Editing a minibinder against an XRE-family regulator

The target, an XRE-family DNA-binding transcriptional regulator from Bacillota: MEKNEIKVTYSPLWKLLIDRKMAKSELRSKTHIAASTFTKMNNDQMVSMDVIARICDELQCTFDDVVQIEKESEEGAEA

The starting binder, a 94-residue minibinder: SSLSEEEEEKLERLGRKFLVAFIDFLRSLRRRGVRESASSSSMSARGRRLLRIARRMARSLARAFPRLRRRFRRAMRNNGFEVNLDEEEEEEEQ

Computed backbone of the complex, before any changes:
Amino acid sequence: MEKNEIKVTYSPLWKLLIDRKMAKSELRSKTHIAASTFTKMNNDQMVSMDVIARICDELQCTFDDVVQIEKESEEGAEA
Amino acid sequence: SSLSEEEEEKLERLGRKFLVAFIDFLRSLRRRGVRESASSSSMSARGRRLLRIARRMARSLARAFPRLRRRFRRAMRNNGFEVNLDEEEEEEEQ
């Protein structure tokens, strides 16, 4: 059921990994992120900013490339 | 489209969670020796990357949570870091 909630999502990160042909397990190994933390990300749960920073440093990307604040039914506005 | 008052409250609550997490991150940087006032070669390349990441995070968070913009700036200053939250991150790397 779709909810008009304000929440975090890591969809940008997963898309970035596809573009880079990198498996999630490879990212986890390179960043040393605990499996439990990765499970939180798979469930769109908030993780520490240190975790996000490790990902940004590894992938040479920005916060916006990893995390999206999902707002009410925004119609495909992001690029 | 604009947010309802209910949605603004939810956005504010999420923003406060990010604010707490961001402050924790800034404190961890200080524990690792990352300092704005260590202005030159005394900071490692990793430290410089982390500071750049922190500044970009502050800008992104301020854009995502405009009502908390001053709090993100204050968090940076309280931890000894400077940031221009209006600066666009253009790729000027040479």

Two binder helices face the site. There the target's helices offer nonpolar M49, I52, A53, C56 and F63, bordered by acidic D50, D57 and D64; its strands add I6, V8, I69 and K71, and a loop adds M46 and S48. All structures and outcomes here are computed predictions, with no assay behind them. Each candidate edits the incumbent, the best design so far. Residues are the binder's unless marked as the target's.

1. In helix 1, F18 touches target M46, M49, F63 and I69. In helix 2, R49 pairs with target D57, and M57 meets target M49, I52, A53 and F63. What happens to predicted binding with F18S+R49T+M57R? It likely drops sharply. The variant cannot be placed reliably, plausibly because serine leaves a cavity and arginine pushes charge into a nonpolar patch.

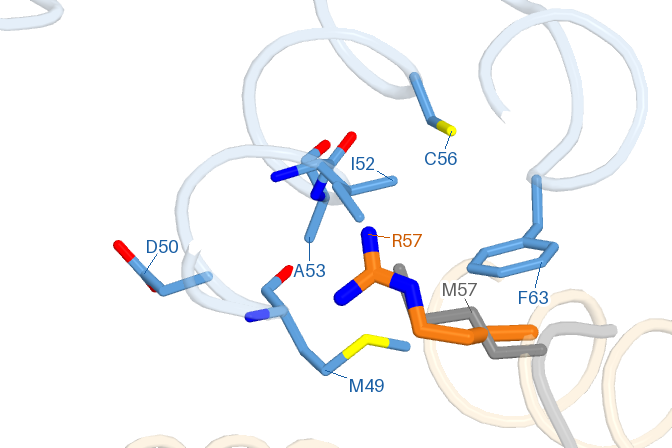
M57R, laid onto the incumbent's pose near target M49, I52 and F63, with the old side chain gray, the new one orange and target residues blue. Each close-up shows one of several predicted models, with close polar atoms joined by dashes; the text goes by what most predictions agree on, which may be fewer bonds.

2. In helix 1, E7 grazes target N4, I6 and E72, and L11 rests on target I6 and K71; loop residue F65 covers target I69. Is E7R+L11W+F65A predicted to improve on the incumbent? No, it is a long step backward. No dependable complex emerges. Tryptophan may crowd the strands while alanine uncovers target I69.

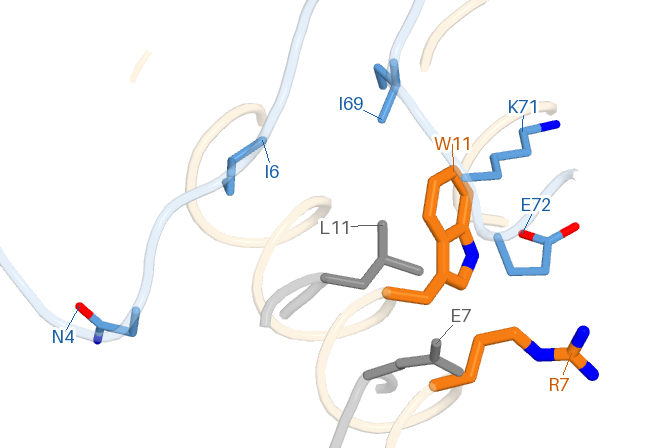
L11W and E7R near target I6, I69 and K71.

3. E7 is peripheral, I53 in helix 2 lies against target A53, C56 and D57, and M57 sits in the nonpolar patch. How does E7I+I53F+M57I compare in predicted affinity? It falls far short. I7 meets target N4, but F53 loses target A53, and I57 keeps only target M49 and F63. The shorter, branched isoleucine probably underfills the patch.

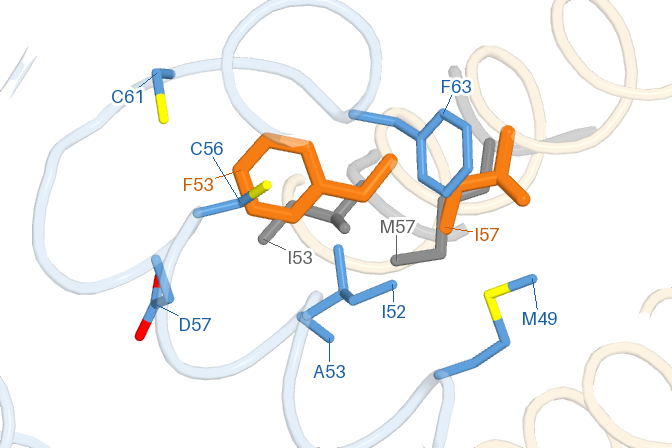
M57I and I53F near target M49, A53, C56 and F63.

4. In helix 1, K10 touches target I6, F25 spans target M49, D50 and A53, and R27 has no lasting partner. What is binding expected to do with K10A+F25L+R27Q? It likely stays put, and the incumbent stands. A10 keeps target I6, L25 keeps target M49 and D50, and E7 gains a salt bridge to target K71. Smaller side chains seem adequate at 10 and 25.

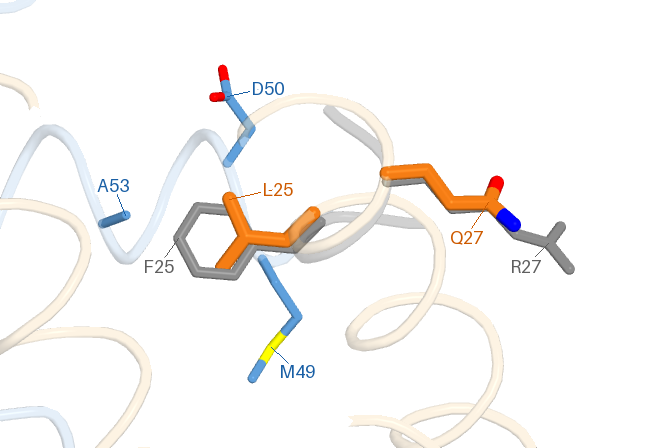
F25L and R27Q, with target M49, D50 and A53.

5. K10 borders target I6, M57 occupies the patch, and loop residue E89 is off the interface. Is K10A+M57F+E89D a predicted improvement? Yes, and all three edits carry forward. F57 keeps methionine's partners and takes over target C56 from I53, while A10 holds target I6 and E7 again pairs with target K71. A broad ring filling the patch is the likeliest explanation, though it is never tested alone.

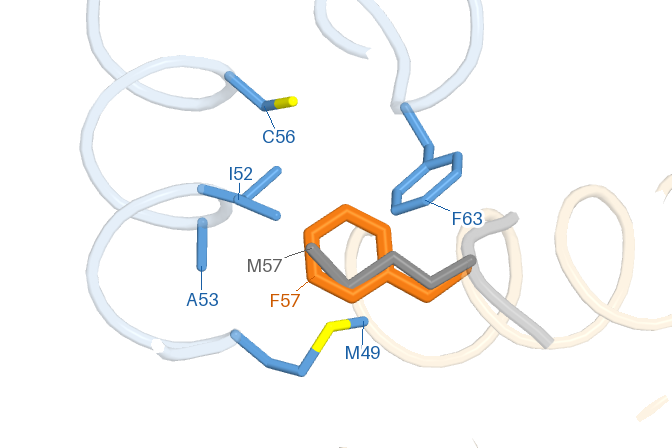
M57F among target M49, I52, A53, C56 and F63.

6. A21 in helix 1 brushes target M46 and M49, F25 covers target M49, D50 and A53, and L61 in helix 2 meets target F63. How does A21N+F25L+L61F compare in modelled affinity? It falls short. N21 and F61 both press on target M49, L25 keeps its partners, and R46 pairs with target D57. Since F25L appeared in a neutral candidate, crowding by the other edits seems more likely.

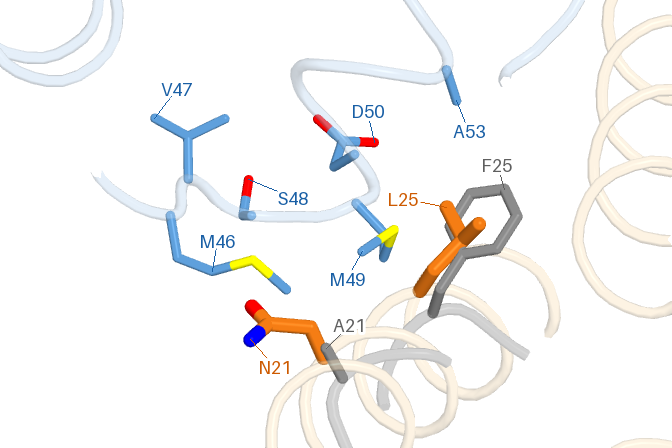
F25L and A21N near target S48, M49 and D50.

7. In helix 1, E6 skims target E2 and A10 touches target I6; F57 fills the patch. What happens to predicted binding with E6Q+A10D+F57Y? It likely plunges. No trustworthy placement results. Tyrosine's hydroxyl and aspartate's charge both face nonpolar surfaces, which may not repay the water they shed.

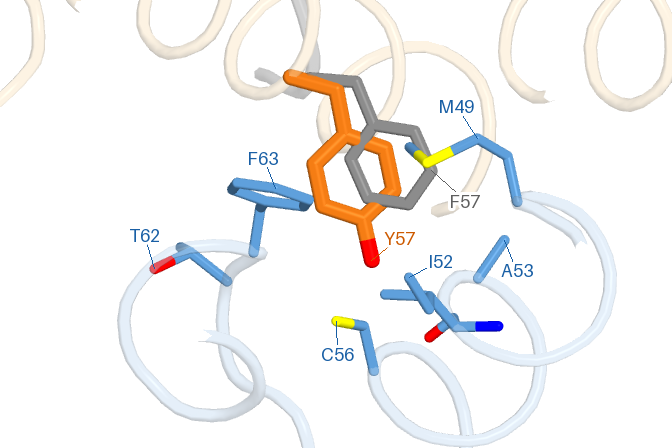
F57Y near target M49, I52, C56 and F63.

8. F25 still covers target M49, D50 and A53. In helix 2, S60 touches target F63 and hydrogen-bonds to target D64, while A64 hardly reaches target I69. Is F25L+S60K+A64L predicted to beat the incumbent? Yes, and it becomes the incumbent. L25 keeps its partners, K60 replaces R63 in a salt bridge to target D64, and L64 reaches target F63 and I69. A21 gains a backbone hydrogen bond with target M49, and S28 a hydrogen bond to target D50. Better charge pairing and filling probably help, but the credit cannot be divided.

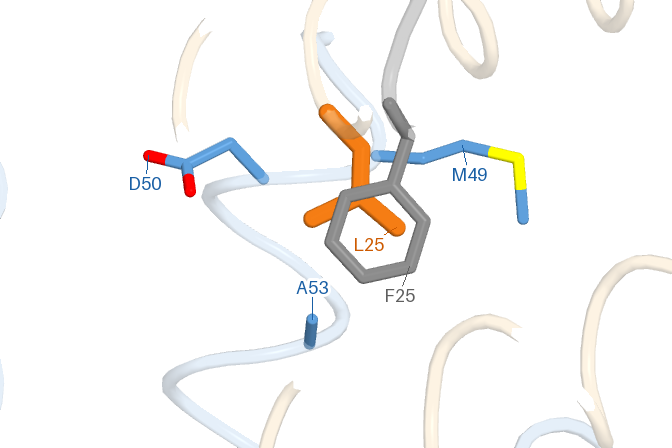
F25L beside target M49, D50 and A53.

9. A21 now nestles against target S48 and M49, while I23 and R27, also in helix 1, make no lasting target contact. How does A21N+I23E+R27Q compare in predicted affinity? It falls short. N21 touches target M49 without the backbone bond, and S28 loses target D50. Asparagine may hold the helix away, although I23E could also disturb the binder's fold.

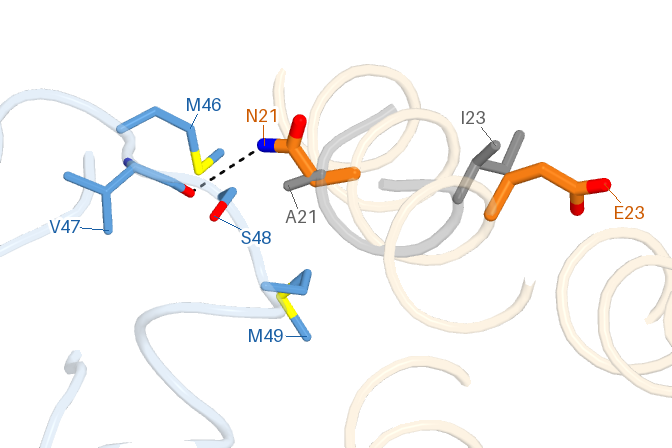
A21N and I23E, with target M46, S48 and M49.

10. S28 in helix 1 hydrogen-bonds to target D50; E5 in helix 1 and L51 in helix 2 are off the interface. What is binding expected to do with E5P+S28L+L51K? It likely falls steeply. L28 touches target D50 but cannot supply the hydrogen bond, and A21 loses its backbone bond. Proline and lysine might also unsettle the helices.

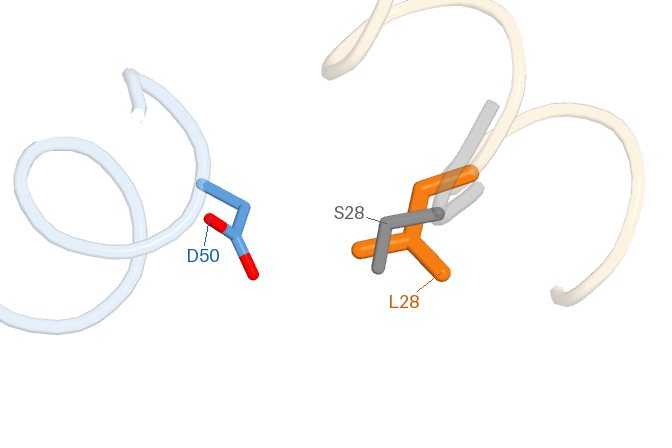
S28L beside target D50.

11. L14 in helix 1 contacts target I6, V8 and I69. In helix 2, L50 meets target A53 and D57, and L61 meets target M49. Is L14F+L50K+L61M a predicted improvement? No, it is a major setback. The binder's position becomes uncertain. The ring may be too bulky for the strands, or lysine too polar for target A53.

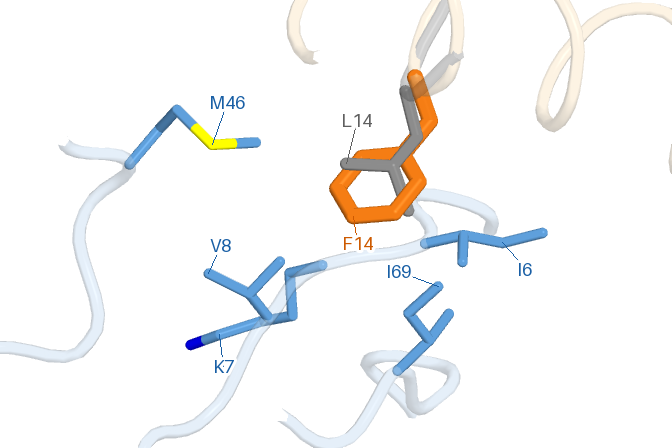
L14F, laid onto the incumbent's pose near target I6, V8 and I69.

12. A10 touches target I6, S28 bonds to target D50, and I53 covers target A53, C56 and D57. How does A10N+S28T+I53R compare in modelled affinity? It falls far below the incumbent. No convincing arrangement appears. Arginine might seem suited to target D57, but it probably sacrifices a snug nonpolar fit.

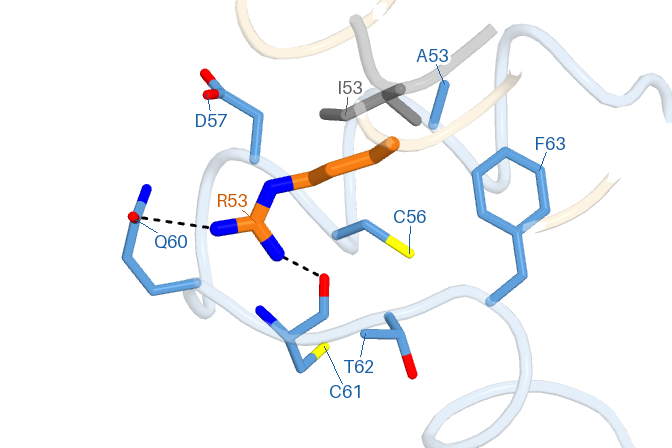
I53R near target A53, C56 and D57.

13. E7 pairs with target K71, A10 sits against target I6, and S28 against target D50. What happens to predicted binding with E7V+A10I+S28R? It likely drops heavily. The complex is again unresolved. Larger side chains at 10 and 28 may not fit, even with a charge that complements target D50.

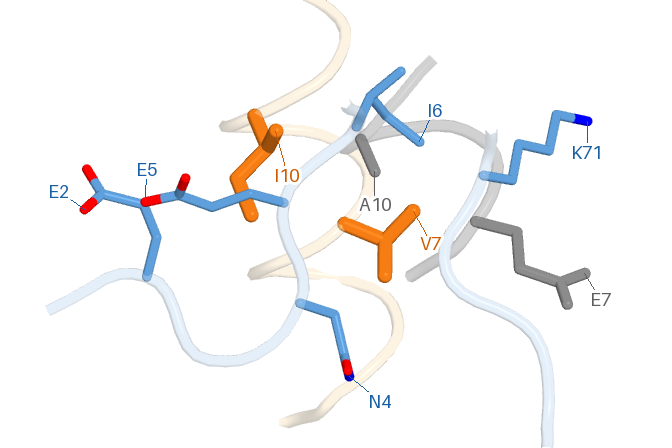
A10I and E7V near target I6 and K71.

14. E7 forms a salt bridge to target K71, R46 in helix 2 forms one to target D57, and A21 fits against target S48 and M49. Is E7S+A21G+R46W predicted to improve matters? No, it is much worse. Both bridges vanish, G21 only skims target M49, and F22 and L61 lose that methionine too. Glycine may loosen the helix as well as removing a useful methyl group.

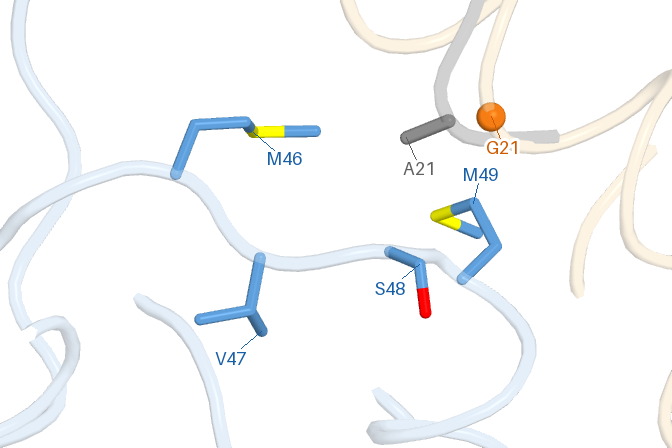
A21G near target S48 and M49.

15. E7 holds target K71, L14 lies on target I6, V8 and I69, and A21 adjoins target S48 and M49. How does E7Q+L14R+A21V compare in expected affinity? It trails badly. No reliable fit is found. Arginine brings charge to a nonpolar surface, and valine may overfill alanine's space.

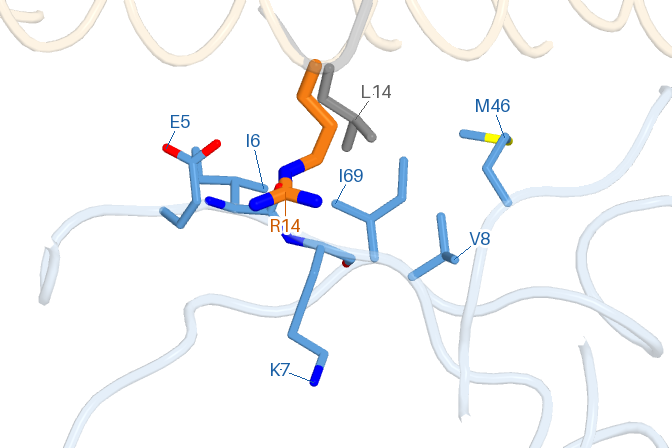
L14R, laid onto the incumbent's pose near target I6, V8 and I69.

16. E7 pairs with target K71 and R49 with target D57, while R32 in helix 1 no longer has a regular partner. What happens to predicted binding with E7Q+R32A+R49N? It likely goes down. Q7 merely brushes target N4 and I6, and N49 keeps a hydrogen bond to target D57. Losing positive charge near the acidic rim is a plausible cost.

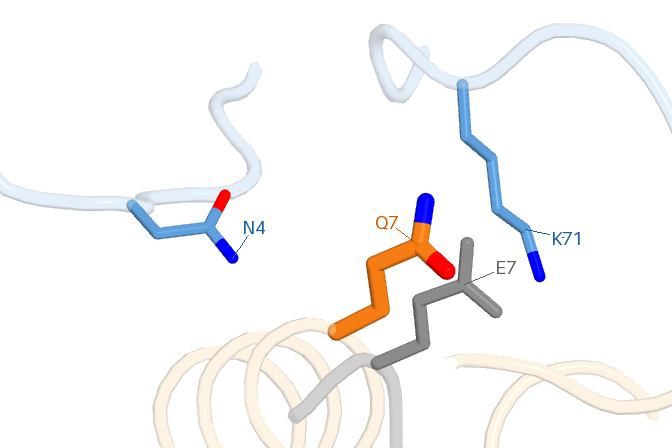
E7Q near target N4 and K71.

17. E6 hydrogen-bonds to target N4, and R46 and R49 both pair with target D57. Is E6R+R46K+R49D a predicted improvement? No, it is a large step backward. R6 loses the hydrogen bond, K46 scarcely reaches target D57, and D49 sets a negative charge beside it. Repulsion could explain why L25 and L50 also let go of target A53.

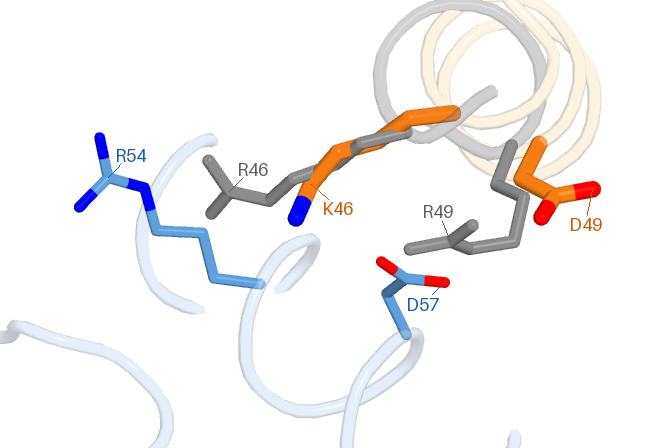
R46K and R49D near target R54 and D57.

18. E7 pairs with target K71, F18 spans target V8, M46, M49, F63 and I69, and K60 touches target F63 and pairs with target D64. How does E7I+F18L+K60R compare in predicted affinity? It matches the incumbent closely, without replacing it. I7 loses its bridge, L18 keeps only target M46 and M49, and R60 still pairs with target D64. The contacts do not explain why these losses cost so little, but the E7 bridge looks dispensable.

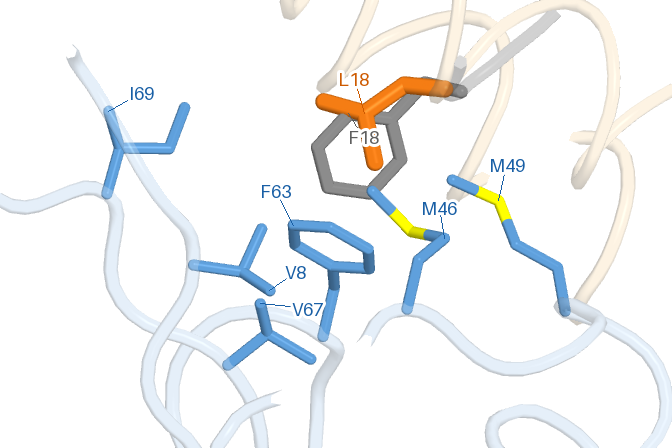
F18L among target V8, M46, M49, F63 and I69.

19. A21 sits against target S48 and M49, K60 pairs with target D64, and loop residue L68 is off the interface. What is binding expected to do with A21N+K60R+L68D? It likely goes down. R60 keeps its bridge, but N21 lacks the backbone bond, S28 loses target D50 and R46 loses its bridge to target D57. Every A21N candidate loses ground, which suggests, without isolating it, that asparagine fits poorly here.

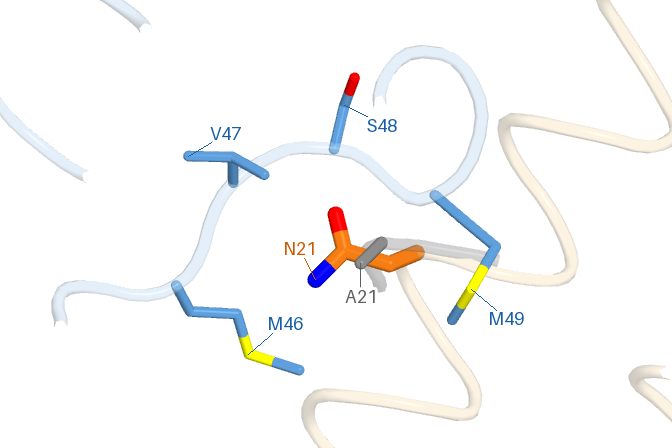
A21N near target M46, S48 and M49.

The best design is candidate 8, which carries K10A+F25L+M57F+S60K+A64L+E89D and is predicted to bind better than the start, with a confidently modelled interface: SSLSEEEEEALERLGRKFLVAFIDLLRSLRRRGVRESASSSSMSARGRRLLRIARRFARKLARLFPRLRRRFRRAMRNNGFEVNLDEEDEEEEQ

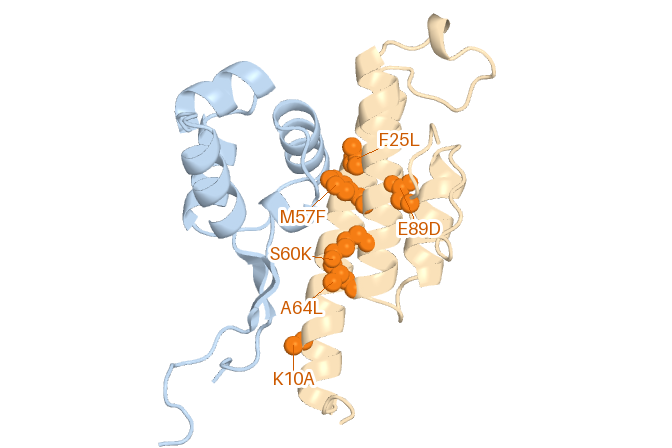
The final complex, target pale blue and binder pale orange, with side chains changed from the start as orange spheres.

Because the edits always come in groups, the lessons are inferences. The predictions favor a nonpolar core over target M49, I52, A53, C56 and F63, with phenylalanine at binder position 57, isoleucine at 53, leucine at 25 and 64, and phenylalanine or leucine at 18. They favor leucine at 14 against target I6, V8 and I69, and small residues where the helix comes close: alanine at 10 and 21, and serine at 28 beside target D50. At the acidic rim they favor arginines at 46 and 49 for target D57, and lysine or arginine at 60 for target D64. They disfavor polar or charged groups in the core, extra bulk at 14, 21 or 28, glycine at 21, and a negative charge facing target D57.